Swapping residues in a minibinder against a diphthamide synthesis protein

Target, from Methanomicrobiaceae (possibly one domain of the protein): ATGADEILFVGTGVFHPTGIQLATHARVVALDPFTGEARIVDASRLVRRRAAVMAKAQDAASFGIIVSTKSGQQRMELARRLVALSDRAFLVAMREVSPAGMLDLGFGAYVNTACPRLAYDDQVRFPVPVLTPPEFEILCGARAWEDYAIDEYLAP

Starting binder, 66 residues: HEPELLIEINIPSKVKPIDVIKPASEIVKEIGKEYPNAEIRIYHEGKTLRLRLDEYGNPVVYVEEN

The two are predicted to dock like this:
Amino acid sequence: ATGADEILFVGTGVFHPTGIQLATHARVVALDPFTGEARIVDASRLVRRRAAVMAKAQDAASFGIIVSTKSGQQRMELARRLVALSDRAFLVAMREVSPAGMLDLGFGAYVNTACPRLAYDDQVRFPVPVLTPPEFEILCGARAWEDYAIDEYLAP
Amino acid sequence: HEPELLIEINIPSKVKPIDVIKPASEIVKEIGKEYPNAEIRIYHEGKTLRLRLDEYGNPVVYVEEN
Repeated sequence: ATGADEILFVGTGVFHPTGIQLATHARVVALDPFTGEARIVDASRLVRRRAAVMAKAQDAASFGIIVSTKSGQQRMELARRLVALSDRAFLVAMREVSPAGMLDLGFGAYVNTACPRLAYDDQVRFPVPVLTPPEFEILCGARAWEDYAIDEYLAP
Repeated sequence: HEPELLIEINIPSKVKPIDVIKPASEIVKEIGKEYPNAEIRIYHEGKTLRLRLDEYGNPVVYVEEN
């Protein structure tokens, strides 16, 4: 049976309502309270883009699991769990996480546990895949594709 | 903070850090059986990478900043 109901999300941004749609399979309408504009959320476009990134990462010889030394205990524990999923993964700690600093290391792909926008918004700037933690989990067989989730450690 | 055992490696510009990090991670795990706070320090293009075991025995590369 489908759980196909309509959900109204009131807020700004695209990631939170997309995560709701993926979890519920409902039609999600996002209302921006500042403009009054409503739009139908379409997670499929994001998912297709991310699937392409994940496909490129499948063949990477190495993964740099990036964690900020300023991260809280939850993100540090996440990074340790991720590195244990693959013999090709290496844990890399940086105080200031930057694209240039990541690329200097020469990994075939990266998994970003710092600011999630690095993976989503800055992919064009990276010549190699930058994955989110749920995406790396799927790649490694630790998460089913049906359980795809947006990395929601966005704010603050 | 001073490691009990320090190994220093200078790598040429043309060598990518990951190609050293891979074998160094194996080495630090082996050395860590006897010296848990051993450090392999990698110098590349004026940058320093410090490779140590964390408290759970995982190799971690700490990227040093100026």

The site centres on a target strand running from F90 to M94, followed by R95 and E96. Nearby lie S62, the helical residues R80, V83, D104 and L105, and a loop carrying G106 and F107. The binder's fourth strand pairs with the target strand, while its first helix rests against F90, L105 and F107.

Every structure and binding verdict here comes from computation rather than measurement. Each mutant is made from the baseline, the best design so far, and compared with it. Swapped positions always belong to the binder.

1. Are I to T at position 18, Y to D at position 56 and V to S at position 60 together harmful or helpful? Helix residue I18 lies against the target's S62, F90, G106 and F107, and its backbone bonds to L105. Loop residue Y56 touches the target's R80, and strand residue V60 its L91. Result: Very harmful to predicted binding, apparently. No reliable pose emerges. Replacing hydrophobic or aromatic side chains with polar ones probably strips away packing, though the blame cannot be divided. The baseline stays.

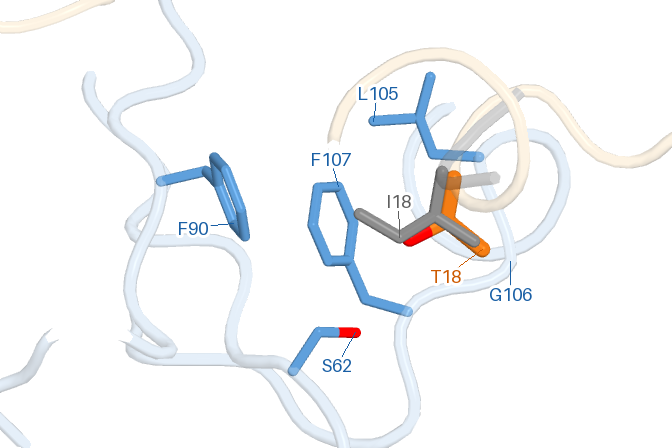
I to T at position 18 near target S62, F90, L105 and F107, with the old side chain gray, the new one orange and target residues blue. In every panel, a dashed line is a polar contact in that particular model; the text follows the consensus of the predictions, so the two can differ.

2. Do K to R at position 22, K to N at position 47 and V to I at position 60 strengthen the binder's hold? Helix residue K22 rests on the target's F90, K47 in the third strand forms a salt bridge with its D104, and V60 touches its L91. Result: Yes, predicted binding strengthens. R22 and I60 keep the same partners, N47 only grazes D104, and the binder's P17 now reaches D104. The salt bridge seems dispensable, but no single swap can claim the gain. All three enter the baseline.

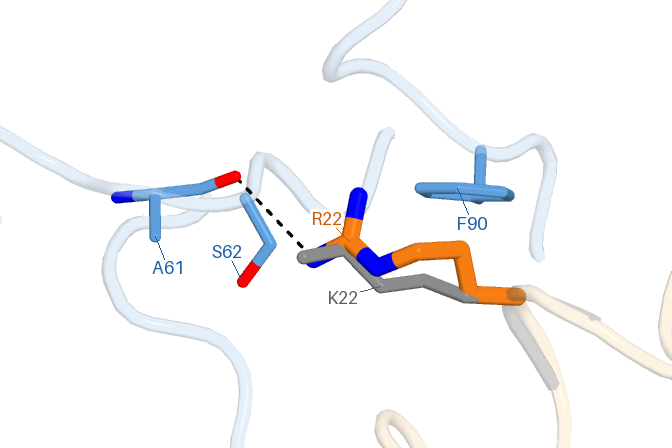
K to R at position 22, with target A61, S62 and F90.

3. Do R to E at position 22, Y to E at position 56 and V to I at position 63 favour binding or disfavour it? R22 touches the target's F90 and Y56 its R80. Strand residue V63 bonds to the target's A93 backbone and packs against M94. Result: They strongly disfavour predicted binding. E22 still meets F90, E56 gains a salt bridge with R80, and I63 contacts V92, M94 and L105. The binder's V61 loses V92, and its E65 stops packing against R95. New contacts do not guarantee improvement, and the culprit is unclear. The baseline stays.

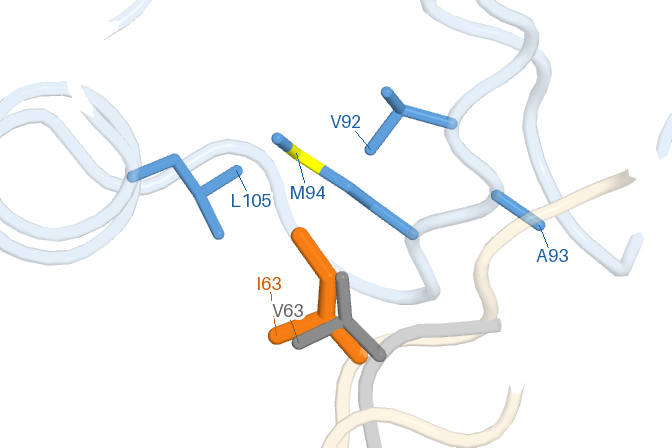
V to I at position 63, with target V92, A93, M94 and L105.

4. Does E to Q at position 65 weaken or strengthen the grip? E65, in the binder's tail, lies against the target's R95 and hydrogen-bonds to the E96 backbone. Result: It strengthens the predicted grip. Q65 bonds to the backbone of both R95 and E96 and packs against E96. A neutral amide can donate as well as accept hydrogen bonds, and it may also avoid repulsion from the acidic E96. Q65 joins the baseline.

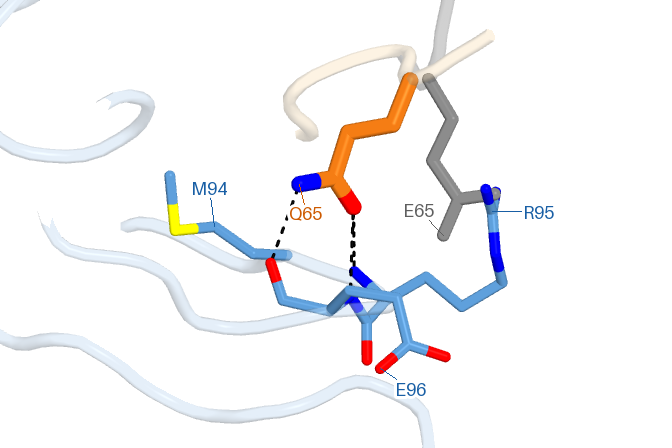
E to Q at position 65, with target M94, R95 and E96.

5. Is the effect of V to K at position 61 on affinity positive, negative or null? V61 sits at the heart of the strand pairing, bonded to the target's L91 and A93 backbone and packed against V92. Result: Strongly negative, by prediction. The mutant finds no dependable pose. Lysine probably forces a charge into a hydrophobic spot, and it favours strands less than valine does. The baseline keeps V61.

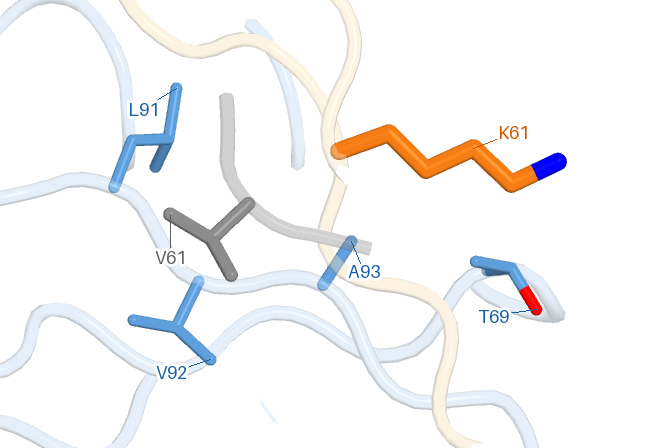
V to K at position 61, laid onto the earlier design's pose, with target T69, L91, V92 and A93.

6. In what direction, if any, does I to V at position 60 move binding? I60 packs against the target's L91. Result: No direction; predicted binding stays about level. V60 also meets L91, although the binder's D54 loses a salt bridge with target R80 and its V61 loses V92. Either branched hydrophobic residue seems to serve, suggesting that mutant 2 owes its gain mostly to positions 22 or 47. The baseline keeps I60.

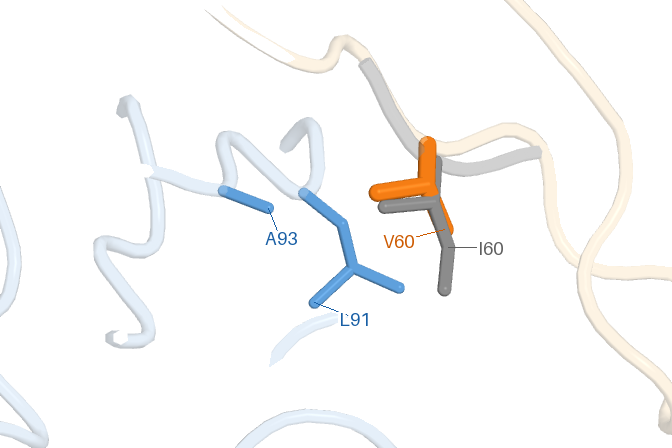
I to V at position 60, with target L91 and A93.

7. Is P to I at position 17 harmful or helpful? P17, in the first helix, touches the target's D104 and L105. Result: Very harmful, the prediction suggests. I17 retains only L105. The binder's I18 loses its backbone bond to L105, and its S25 leaves F90. Proline's rigid ring may set the start of the helix where that bond can form. The baseline keeps P17.

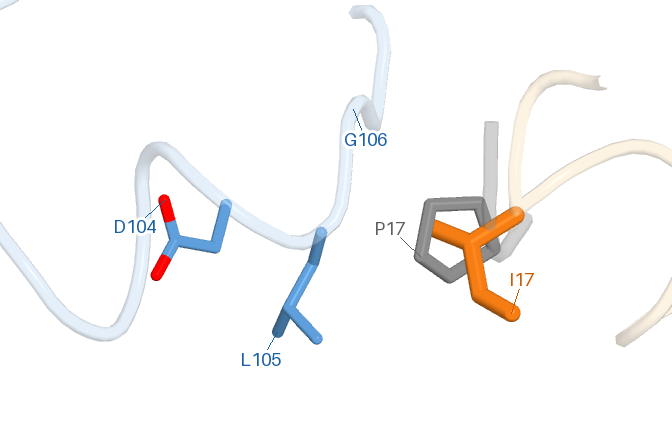
P to I at position 17, with target D104, L105 and G106.

8. Does R to F at position 22 strengthen the binder's hold? R22 lies against the target's F90. Result: No, predicted binding gets weaker. F22 contacts S62, R88 and F90, and the binder's L51, P59 and V61 also reach F90. However, its I18 loses F90 and its I21 loses F107. The added ring seems to rearrange the packing at the expense of existing helix contacts. The baseline keeps R22.

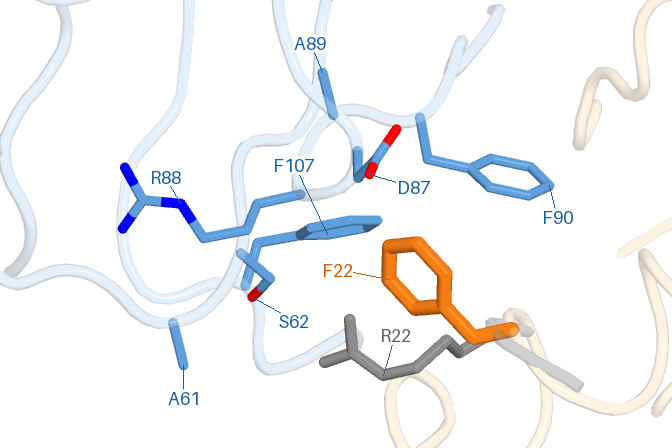
R to F at position 22, with target residues including S62, R88, F90 and F107.

9. Do P to A at position 17, I to M at position 21 and P to D at position 59 favour binding or disfavour it? P17 touches the target's D104 and L105, helix residue I21 its F90 and F107, and strand residue P59 just brushes its L91. Result: They heavily disfavour modelled binding. A17 keeps only L105, M21 keeps only F107, and D59 skims F90 and L91. The binder's N47 and Y62 gain contacts, but L49 leaves target L105 and Q65 loses its bonds to the R95 and E96 backbone. Removing P17 is a plausible contributor, given mutant 7, but is not isolated here. The baseline stays.

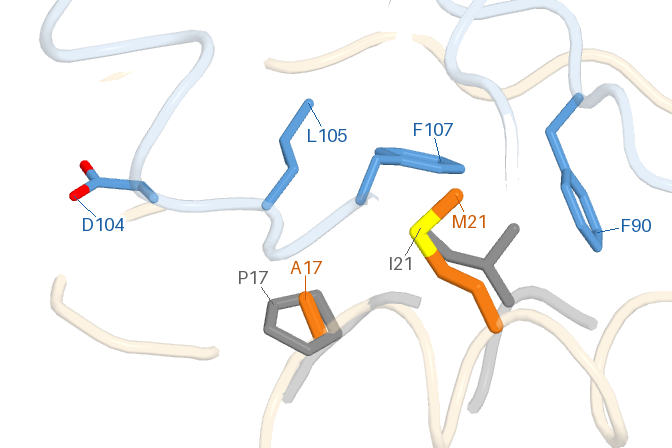
I to M at position 21 and P to A at position 17, with target F90, D104, L105 and F107.

10. Do P to K at position 3, R to K at position 22 and S to A at position 25 weaken or strengthen the grip? Loop residue P3 has no lasting target contact, while helix residues R22 and S25 both touch the target's F90. Result: They weaken the predicted grip. K3 remains unengaged, K22 still meets F90, and A25 hardly reaches it. Poorer coverage of F90 might be responsible, though the swaps cannot be separated. The baseline stays.

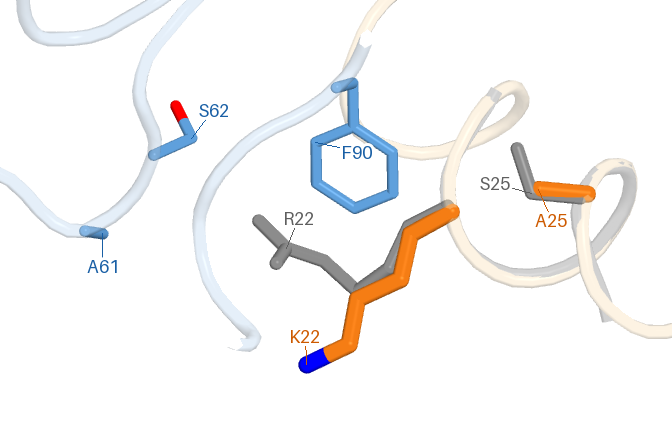
R to K at position 22 and S to A at position 25, with target A61, S62 and F90.

11. Is the effect of I to H at position 60 on affinity positive, negative or null? I60 sits against the target's L91. Result: Sharply negative, as computed. H60 contacts M76, L91 and A93, and the binder's Y62 reaches T69, while its I21 loses F107. A polar ring probably fits this hydrophobic patch less well than valine or isoleucine, despite touching more of it. The baseline keeps I60.

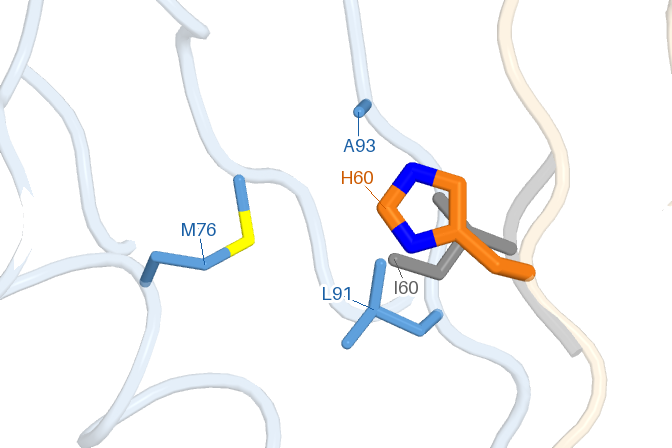
I to H at position 60, with target M76, L91 and A93.

12. In what direction, if any, do D to L at position 54 and V to I at positions 61 and 63 move binding? D54, in the third strand, forms a salt bridge with the target's R80. V61 and V63 pair with the target strand, V61 touching V92 and V63 touching M94 and L105. Result: Far downward, by prediction. L54 meets M76 instead, and I61 keeps its contacts. I63 retains L105 but loses M94 and the A93 backbone bond, while the binder's Q65 loses its bonds to the R95 and E96 backbone. Extra bulk may pry this end of the pairing open, though no swap is tested alone. The baseline stays.

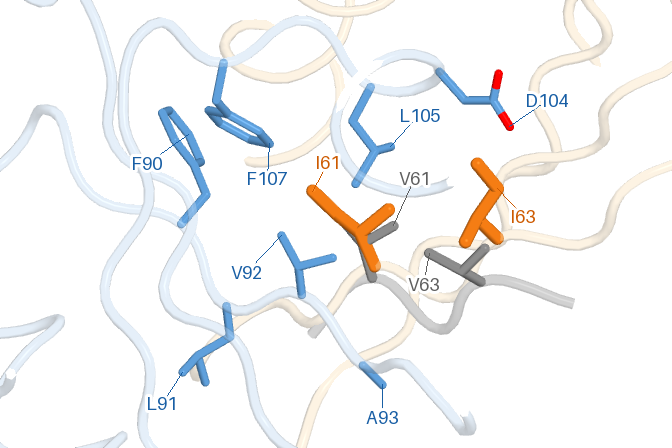
V to I at positions 61 and 63, with target residues including L91, V92, A93 and L105.

13. Is N to H at position 58 harmful or helpful? N58, in the fourth strand, only grazes the target's R80. Result: Neither, apparently; predicted binding is about the same. H58 makes no lasting contact, and the binder's S25 slips off F90. Exchanging one loosely engaged polar residue for another seems to matter little. The baseline keeps N58.

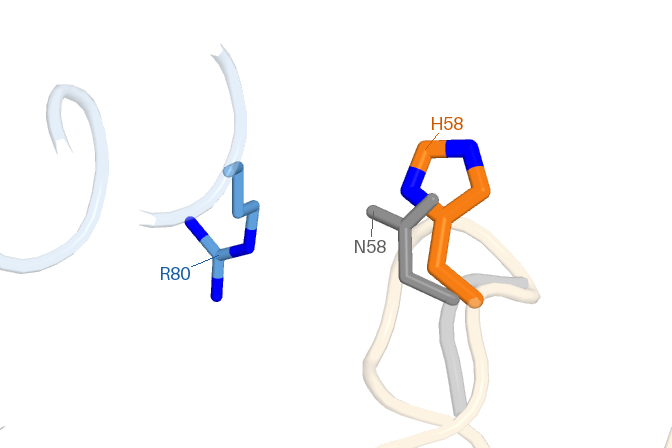
N to H at position 58, with target R80.

14. Does N to V at position 58 strengthen the binder's hold? N58 has only its faint contact with the target's R80. Result: Yes, modelled binding strengthens. V58 lightly brushes V83 and L91, too little to explain the gain by itself. Valine's preference for strands may steady the binder's pairing edge. V58 joins the baseline.

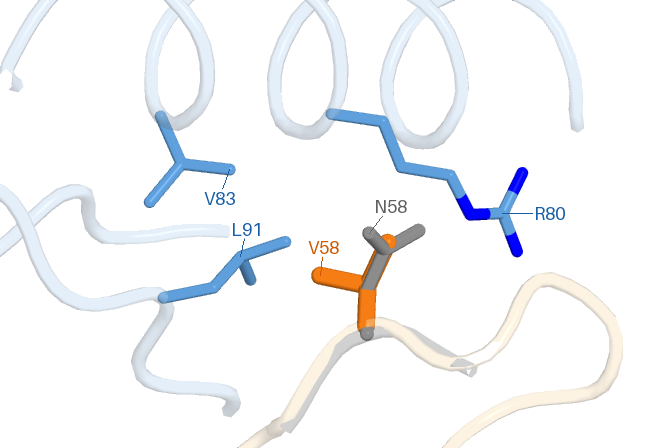
N to V at position 58, with target R80, V83 and L91.

15. Does V to I at position 58 favour binding or disfavour it? V58 skims the target's V83 and L91. Result: Neither, it seems from the prediction. I58 packs against R80, and the backbone of the binder's Q65 loses a bond to R95. Isoleucine shares valine's branching and strand preference, which may matter more here than any particular contact. The baseline keeps V58.

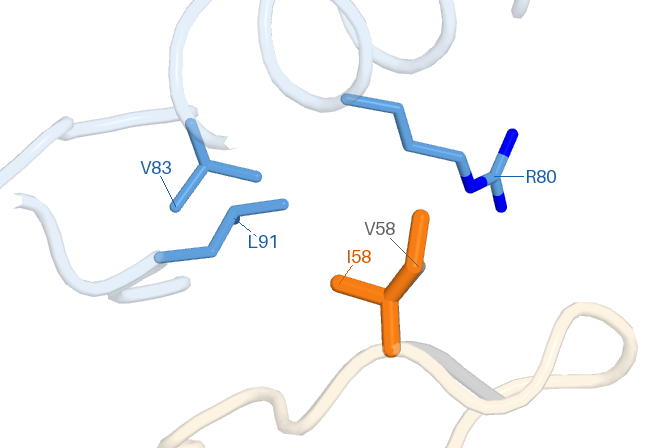
V to I at position 58, with target R80, V83 and L91.

16. Does I to L at position 21 weaken or strengthen the grip? I21 packs against the target's F90. Result: It weakens the expected grip. L21 scarcely reaches F90 or F107, the binder's S25 leaves F90, and the Q65 backbone loses its bond to R95. These side chains are isomers, so shape probably decides the fit. The baseline keeps I21.

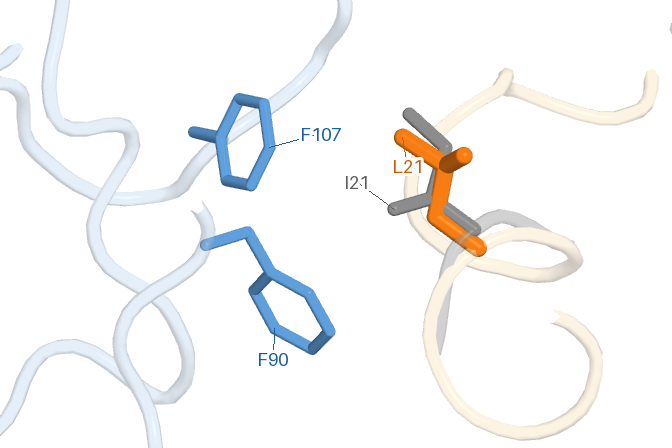
I to L at position 21, with target F90 and F107.

17. Is the effect of E to D at position 55, V to W at position 61 and Q to E at position 65 on affinity positive, negative or null? Loop residue E55 grazes the target's R80, V61 pairs with L91 and A93 and touches V92, and Q65 bonds to R95 and E96. Result: Negative, by prediction. D55 has no lasting contact, W61 keeps the backbone bonds but loses V92, and E65 only brushes its partners. The binder's R22 gains a bond to the D87 backbone, but P17 loses L105 and I18 loses S62 and F90. Undoing the swap from mutant 4 probably contributes, and tryptophan's bulk may too. The baseline stays.

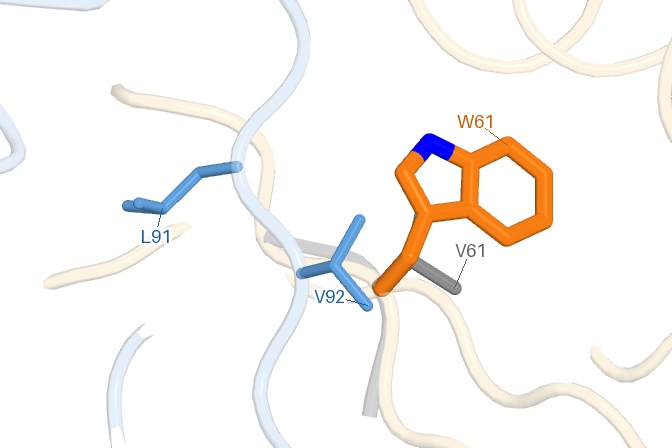
V to W at position 61, with target L91 and V92.

18. In what direction, if any, does E to K at position 55 move binding? E55 has only a glancing contact with the target's R80. Result: No direction; computed binding stays roughly put. K55 makes no lasting contact, so this loop position is probably too peripheral for its charge to count. The baseline keeps E55.

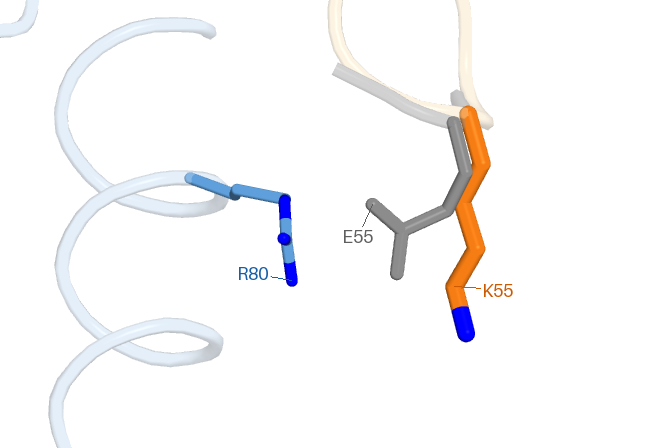
E to K at position 55, with target R80.

The best design is mutant 14, which carries R22, N47, V58, I60 and Q65. Its modelled interface is confident, and its predicted binding is far better than the starting binder's.

Final binder: HEPELLIEINIPSKVKPIDVIRPASEIVKEIGKEYPNAEIRIYHEGNTLRLRLDEYGVPIVYVEQN

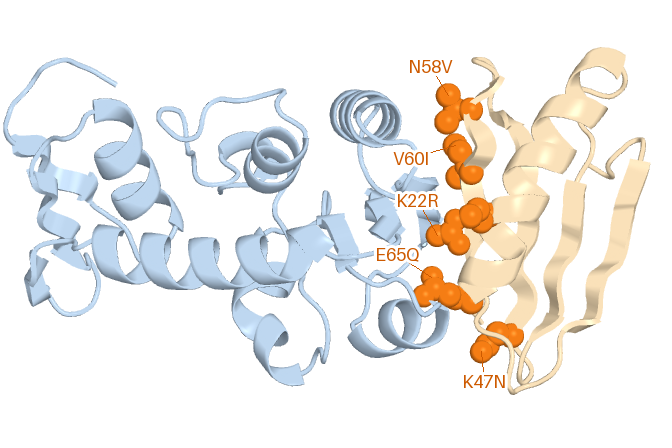
The whole final complex, with the target pale blue, the binder pale orange and side chains that differ from the start as orange spheres.

For this target, the predictions favour a binder strand paired with the backbone at L91 and A93 and built from compact, branched hydrophobic residues. Valine or isoleucine suits binder positions 58 and 60. Valine is the safest choice at 61 and 63, although larger residues at 63 appear only alongside other swaps. Glutamine is preferred to glutamate at 65, where it bonds to the target's R95 and E96 backbone.

On the binder's helix, the predictions favour proline at 17 and isoleucine at 21, with I18 covering the target's F90 and F107 and bonding to L105. Arginine is the best-supported residue at 22, where it lies on F90 and, in the final model, bonds to the A61 backbone. The binder's D54 and Y56 meet target R80, but their separate worth is untested, and charge at 55 seems unimportant.

The predictions argue against histidine at 60, lysine at 61, phenylalanine at 22, leucine at 21 and replacing P17. Extra contacts and salt bridges alone are poor guides; the favoured designs preserve the strand pairing and helix packing together.